Scientist: The target is the Sigma-54 factor interaction domain-containing protein from Candidatus Rokubacteria bacterium: MGRPALPLSEAALAALERNDWPGNARELQNCLRQALALADGSAITVADLRLPAREPAREDSGADEAVLAMLRLHGFDMQATARALGWDRSTVTQRLKGLGFRAVVDSNGDRGKAALELAGDPALSRMVELKLREYSEHLLRVVESFGSSDEAIAACRKRFKNLPERHFRSLELLVRQHFDRRSSTVKV

The starting minibinder is: QSELERRFAELRRRFGLPFAILAIYGLIQSEEGGRLDKEAFREQLRPFYSEETVERALAEMEPYFQ

A model of the two together, with the target as the first chain:
């Protein structure tokens, strides 16, 4: 009983994680069965997956999915989540800030919608919204004294240095939107 | 309908996408007569999870390692 299983290469796993995956296990299963049939080496490669080249790759990583899954499982208890991930509590907080910035951008600034999307459960949505408000207020305190978004973003590079680059891009957009709104409001 | 779809969704909710993908692939290989290597599976999980959580994920797959 038998033959050794053929592993996924690290690149193949990463490609599957980055795919704008349809959320349908049947399509994932079909992709993996096809790759297994096509493979002629010691592992499944990215080429074996035959993934569509139709989309810009989102920089979602499996780590983001794992963090969010653990947050949801533990009711957004930062200490319990950190234990499940093997991280310091502060690292979980930075990752939730990053996920929050992205969710607010994706929700066009609607913090309630962003919170519901992160929470995955209406019962948690209000608590998550309060966390997102706290993070927004912190960001505003960091940036409010600067005269331009470029200066503020440079300062944020130092204050949020542990933030993955994919999330920092969302922070940049929020900062630019803030300065655009500030300029518009002052003019009135 | 599919038991696979329900299992994938459950594992993705509990562990996130990395384990859910690896688990589905493991099930496919088990169906085709392959024997999953527990240590290889552990190594693929280690970048994503604490040791405690890796052990919980391995427990989900335990029937397929034999």
């Amino acid at each position: 009983m038998g033959r050794p299983a053929l592993p996924l290469s690290e690149a193949a796993l990463a490609a599957l994680e980055r795919n704008d995956w349809p959320g349908n296990a049947r399509e994932l299963q079909n992709c993996l069965r096809q790759a297994l049939a096509l493979a002629d080496g010691s592992a499944i490669t990215v080429a074996d997956l035959r993934l569509p080249a139709r989309e810009p790759a989102r920089e979602d990583s499996g780590a983001d999915e794992a963090v969010l899954a653990m947050l949801r499982l533990h009711g957004f208890d930062m200490q319990a989540t950190a234990r499940a991930l093997g991280w310091d509590r502060s690292t979980v907080t930075q990752r939730l800030k990053g996920l929050g910035f992205r969710a607010v951008v994706d929700s066009n600034g609607d913090r309630g919608k962003a919170a519901l999307e992160l929470a995955g459960d209406p019962a948690l949505s209000r608590m998550v919204e309060l966390k997102l408000r706290e993070y927004s207020e912190h960001l505003l305190r960091v940036v409010e004294s600067f005269g331009s978004s470029d200066e503020a973003i440079a300062a944020c590079r130092k204050r949020f240095k542990n933030l993955p680059e994919r999330h920092f891009r969302s922070l940049e957009l929020l900062v630019r939107q803030h300065f655009d709104r500030r300029s518009s409001t002052v003019k009135v | 309908q599919s038991e696979l779809e329900r299992r994938f969704a459950e594992l993705r909710r509990r562990f996130g996408l990395p384990f859910a993908i690896l688990a589905i692939y493991g099930l496919i290989q088990s169906e085709e007569g392959g024997r999953l290597d527990k240590e290889a599976f552990r190594e693929q999980l280690r970048p994503f999870y604490s040791e405690e959580t890796v052990e919980r994920a391995l427990a989900e797959m335990e029937p397929y390692f034999q």

Colleague: All structures here are computed, and every verdict on binding comes from a predicted interface score rather than a measurement.

Scientist: How does the first round, I24K+Q29K+Y49W, fare?

Colleague: It is inferior by the score, so the starting design remains the incumbent. Binder Ile24 lay against target Leu28, Tyr49 against target Ala66, and binder Gln29 hydrogen-bonded to the backbone of target Leu6. The variant cannot be placed reliably, so its contacts are unknown, though a charged lysine plausibly suits a leucine neighbour poorly.

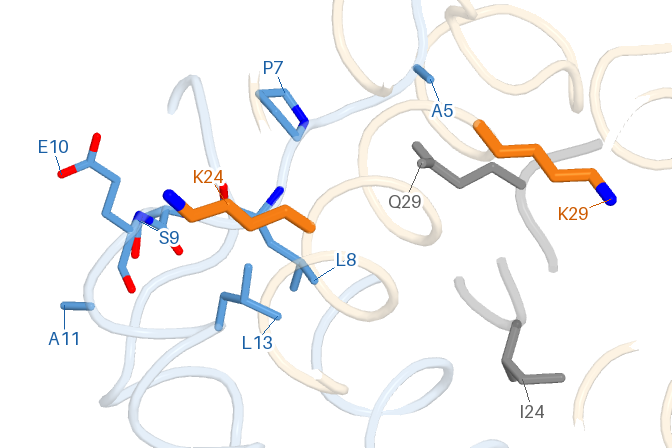
Q29K and I24K on the earlier pose near target Ala5, Pro7 and Leu8, with old side chains gray, new ones orange and target residues blue. Throughout, dashed lines are the polar contacts of just the one model drawn; a bond that most other predictions lack is treated as absent in the text.

Scientist: What about R12K+R14F+R35Y?

Colleague: The score is essentially unchanged, and the incumbent stays. Binder Arg12 had a salt bridge to target Glu65, Arg14 grazed the target, and Arg35 paired its backbone with target Arg3 and Ala5. The variant's placement is uncertain, so contacts cannot explain the tie.

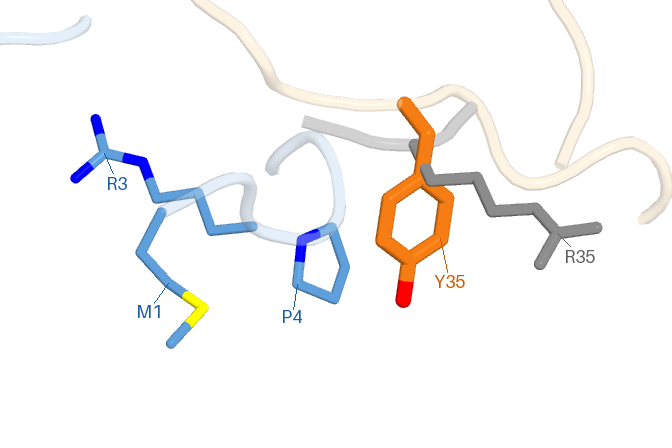
R35Y beside target Met1, Arg3 and Pro4.

Scientist: And P18I+E32Q+G34M?

Colleague: That is predicted to bind far more tightly and becomes the incumbent. In the binder's second helix, Pro18 touched target Gly62, whereas Ile18 rests on target Leu13 and Glu17. In the following loop, Gly34 hardly reached the target, but Met34 covers its Arg3, Ala5 and Leu36. Binder Gln32 gives up the glutamate's salt bridge to target Arg33. The added nonpolar contact may outweigh that loss, though no substitution can be credited separately.

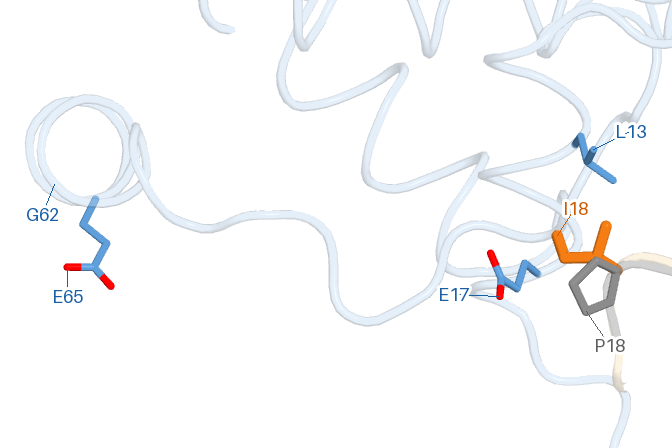
P18I with target Leu13, Glu17, Gly62 and Glu65.

Scientist: Next is I24L+Y25S+A40T.

Colleague: It is superior by the score and is carried forward. Binder Leu24 extends beyond target Leu28 to the target's Gln29 and Leu32. Binder Tyr25 bonded to the backbone of target Leu6 and touched several leucines, while Ser25 retains only Leu32. Thr40, in the binder's third helix, gains target Pro7. The pose shifts, so perhaps removing the bulky ring lets the helix settle differently.

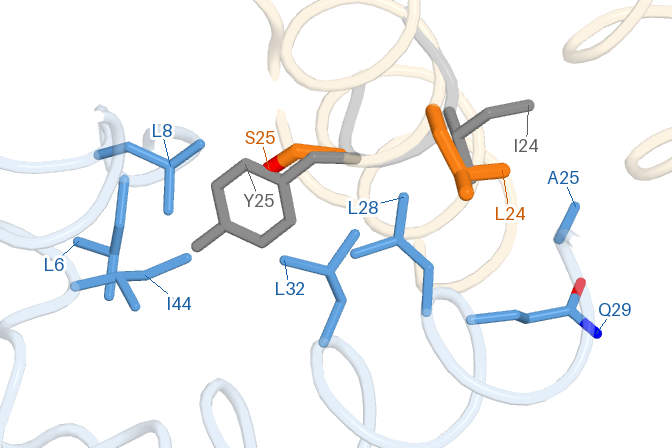
Y25S and I24L, with the old binder laid onto the new pose, near target Leu6, Leu28, Gln29 and Leu32.

Scientist: What does E5K+L17F+F48H do?

Colleague: It is predicted to be harmless but no help, so it is not adopted. Binder Lys5 loses the glutamate's salt bridge to target Arg26. Binder Phe17 adds target Trp21 to its Glu17 contact, and His48 stays on target Leu13 while hydrogen-bonding to target Glu10. The pose moves, and gains may offset losses.

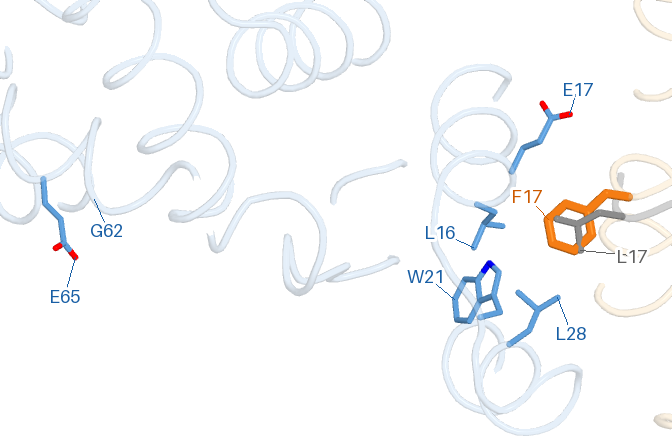
L17F near target Leu16, Glu17 and Trp21.

Scientist: How about Q1I+E5I+M34F?

Colleague: By the model, this variant is less likely to bind, and it is dropped. Binder Ile1 loses an already faint contact. Ile5 lies against target Ala25, Arg26 and Gln29 but cannot form the salt bridge, while binder Phe34 adds target Leu36 in a shifted pose. Touching more of the target is evidently not enough.

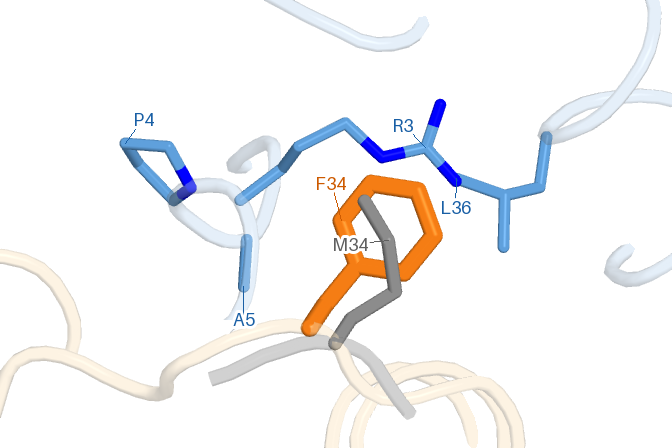
M34F with target Arg3, Ala5 and Leu36.

Scientist: And Q1Y+E5Q+L24I?

Colleague: Weaker binding is predicted, so the incumbent holds. Binder Tyr1 only skims target Arg26, and Gln5 trades the salt bridge for a hydrogen bond to the backbone of target Gly23. Binder Ile24 retreats to target Leu28 alone, which suggests that leucine, branching farther from the backbone, fits this patch better.

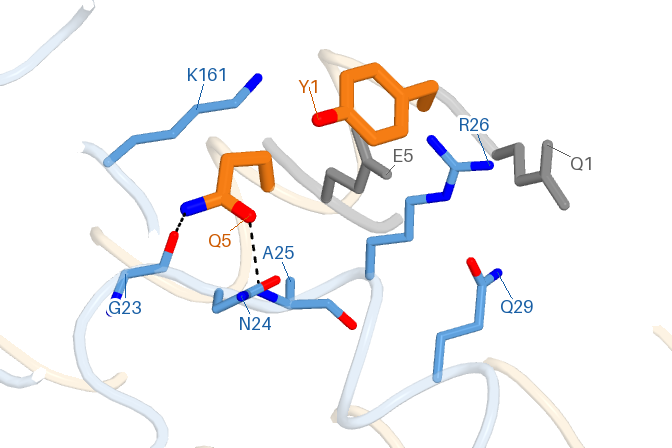
E5Q and Q1Y near target Gly23, Ala25 and Arg26.

Scientist: What happens with R12I+Q29V+Q44Y+Y49L?

Colleague: It is predicted to be very harmful and is discarded. Binder Arg12 had salt bridges to target Asp20 and Glu65, while binder Gln29 and Gln44 bonded to the backbone of target Leu6 and Leu8, respectively. Tyr49 had no stable contact. No trustworthy pose emerges, but losing several polar anchors together is a plausible cause.

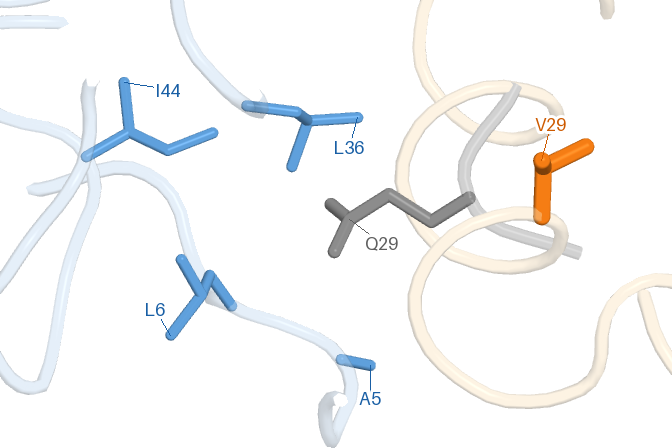
Q29V near target Ala5, Leu6 and Leu36.

Scientist: Then L11N+L22V+S30Y+E43R?

Colleague: The model finds it more likely to bind, making it the new incumbent. Binder Val22 touches target Leu13 just as the leucine did, and the other positions make no lasting contact before or after. The contacts leave this gain unexplained.

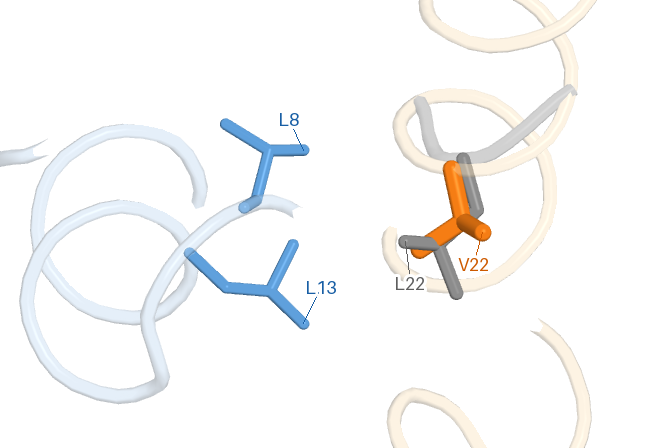
L22V with target Leu8 and Leu13.

Scientist: Where does S25R+T40S+T53S land?

Colleague: It is inferior by the score and is set aside. Binder Arg25 bonds to the backbone of target Leu6 and reaches target Leu8 and Ile44, much as the original tyrosine did. Burying a charge among those nonpolar residues may be costly. Binder Ser40, lacking threonine's methyl group, also loosens its hold on target Pro7, while position 53 stays clear of the target.

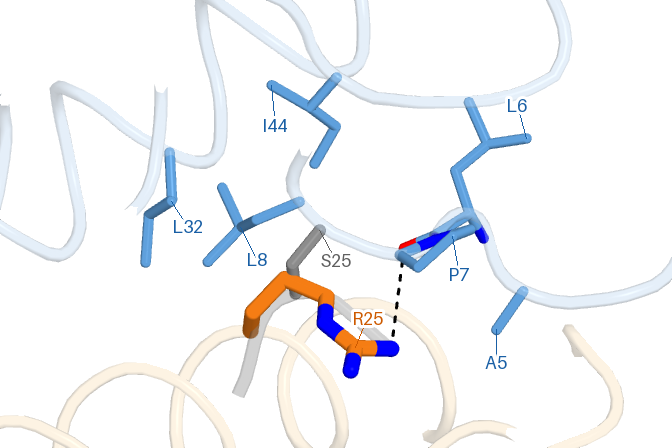
S25R among target Leu6, Leu8, Leu32 and Ile44.

Scientist: What of L4A+R12W+R35D?

Colleague: It is predicted to bind more weakly, so nothing is kept. Binder Ala4 scarcely reaches target Gln29, where the leucine made proper contact. Position 12 is marginal with either side chain. Binder Asp35 preserves the backbone pairing but exchanges target Pro4 for Gly2. The shorter side chains may bury less surface.

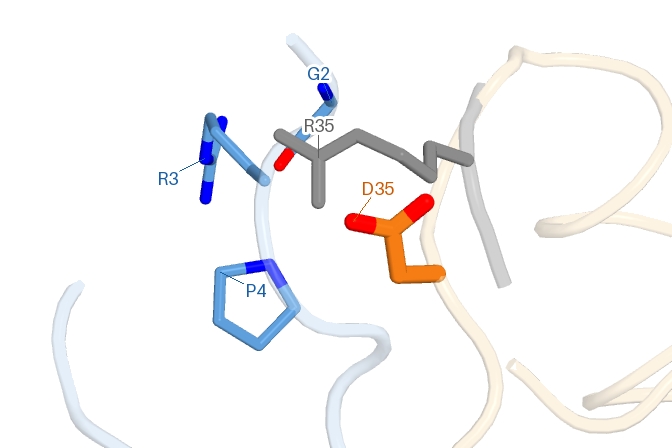
R35D beside target Gly2, Arg3 and Pro4.

Scientist: And F15R+I28Y+Q44L?

Colleague: This one is far inferior by the score, leaving the incumbent in place. Binder Phe15 had no persistent target contact, but Ile28 nestled against target Gln29, Leu32 and Arg33, and binder Gln44 bonded to the backbone of target Leu8. The new pose is too uncertain to read. Tyrosine may be too bulky there, and leucine's side chain cannot hydrogen-bond.

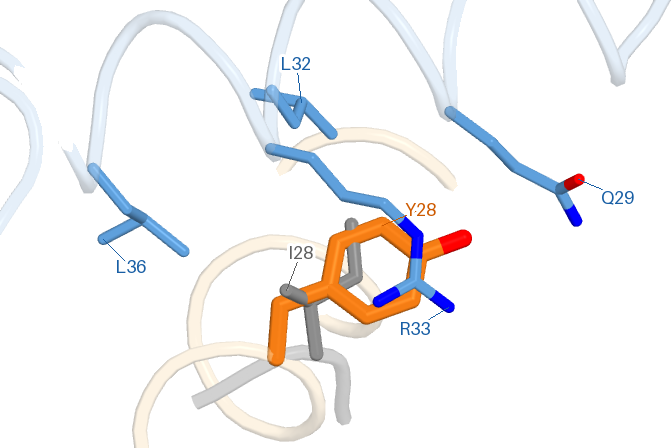
I28Y near target Gln29, Leu32, Arg33 and Leu36.

Scientist: How does Q1Y+R13Y+R14Y compare?

Colleague: The model rates it less likely to bind, and it is not retained. These residues, in and just before the binder's first helix, had little or no contact. Now Tyr1 brushes target Gln29 and Arg33, Tyr13 brushes target Asp88, and Tyr14 remains clear. Such faint contacts do not account for the decline.

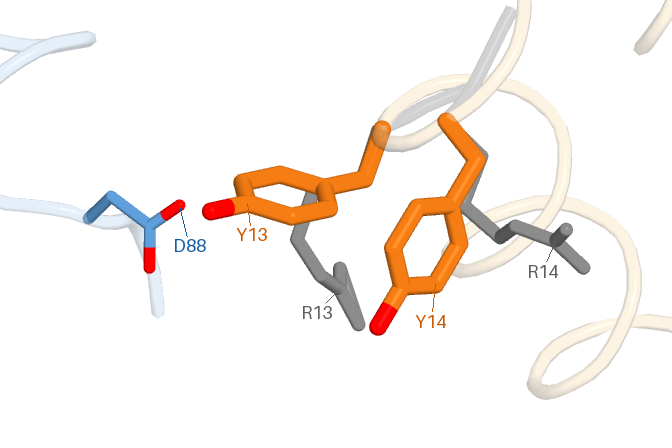
R13Y and R14Y near target Asp88, with the old binder laid onto the new pose.

Scientist: What about T53K+L58A+E60H?

Colleague: It is predicted to be helpful and takes over as incumbent. These positions lie in the binder's fourth helix, without stable target contact before or after. Any effect is presumably indirect, perhaps through the fold or overall charge.

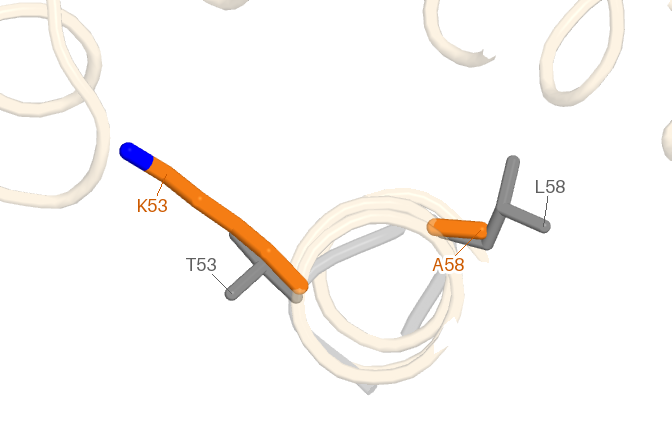
T53K and L58A, with the old binder laid onto the new pose and no target residue close enough to draw.

Scientist: And E5Q+I28V+Q29E+P47G?

Colleague: Much weaker binding is predicted, so it is rejected. Binder Gln5 swaps the salt bridge to target Arg26 for backbone hydrogen bonds. The smaller binder Val28 loses target Gln29 and Leu32, and Gly47 loses the proline's contact with target Glu10. Binder Glu29 keeps the bond to target Leu6 but puts a charge in nonpolar surroundings. Any of these could contribute.

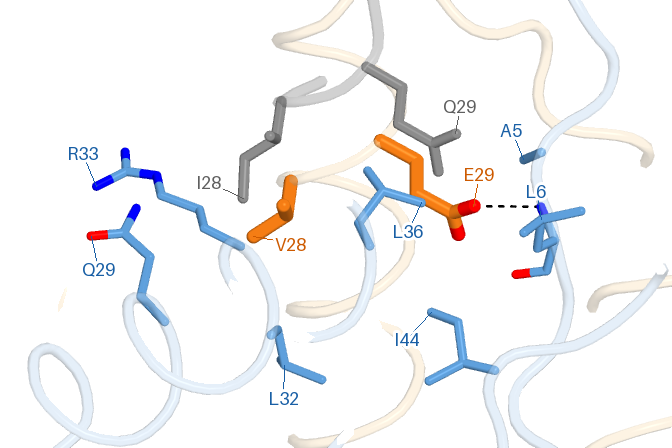
Q29E and I28V near target Leu6, Gln29, Leu32 and Arg33.

Scientist: What does L4F+E5S+Q44H give?

Colleague: It is predicted to be harmful, and the incumbent stands. Binder Phe4 still meets target Gln29, but Ser5 loses the salt bridge and hardly reaches target Ala25. Binder His44 keeps the backbone bond to target Leu8, yet binder Thr40 and Pro47 lose their contacts, so the ring may disturb its neighbours.

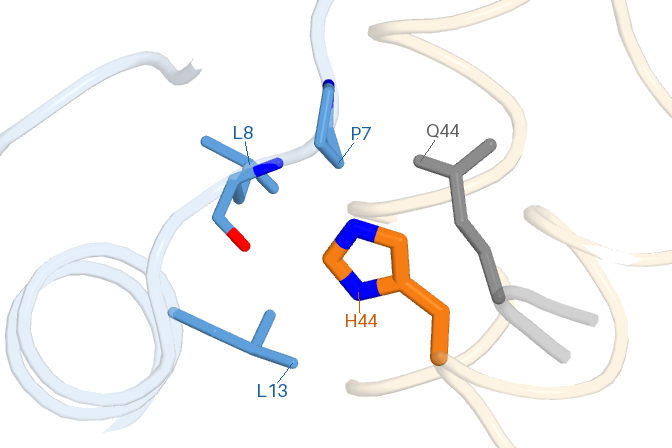
Q44H with target Pro7, Leu8 and Leu13.

Scientist: Which design is best overall?

Colleague: The one combining P18I+E32Q+G34M, I24L+Y25S+A40T, L11N+L22V+S30Y+E43R and T53K+L58A+E60H. It is predicted to bind far more tightly than the start, with a confidently modelled interface: QSELERRFAENRRRFGLIFAIVALSGLIQYEQGMRLDKETFRRQLRPFYSEEKVERAAAHMEPYFQ

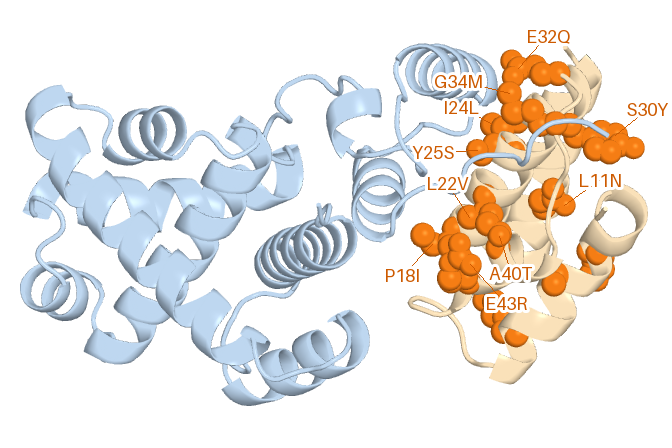
The final complex, with the target pale blue, the binder pale orange and side chains that differ from the start as orange spheres.

Scientist: So what does this target want from a binder?

Colleague: The predictions favor a largely nonpolar second helix, with binder Ile18, Ile21 and Val22 around target Leu13, and binder Leu24 and Ile28 against the target's Leu28-to-Arg33 stretch, beside a small residue at binder position 25. Along the target's N-terminal loop, they favor binder Met34 and Thr40 for packing, Arg35 for backbone pairing, and glutamines at 29 and 44 for hydrogen bonds to the target's backbone. In the binder's first helix, Leu4 and Phe8 supply packing and Glu5 pairs with target Arg26, although one variant loses that salt bridge without a net predicted cost.

They disfavor positive charge at binder positions 24 and 25, a larger or smaller residue at 28, and replacing either anchoring glutamine. Since substitutions always come in groups, each preference is an inference, and extra contacts alone do not ensure tighter predicted binding.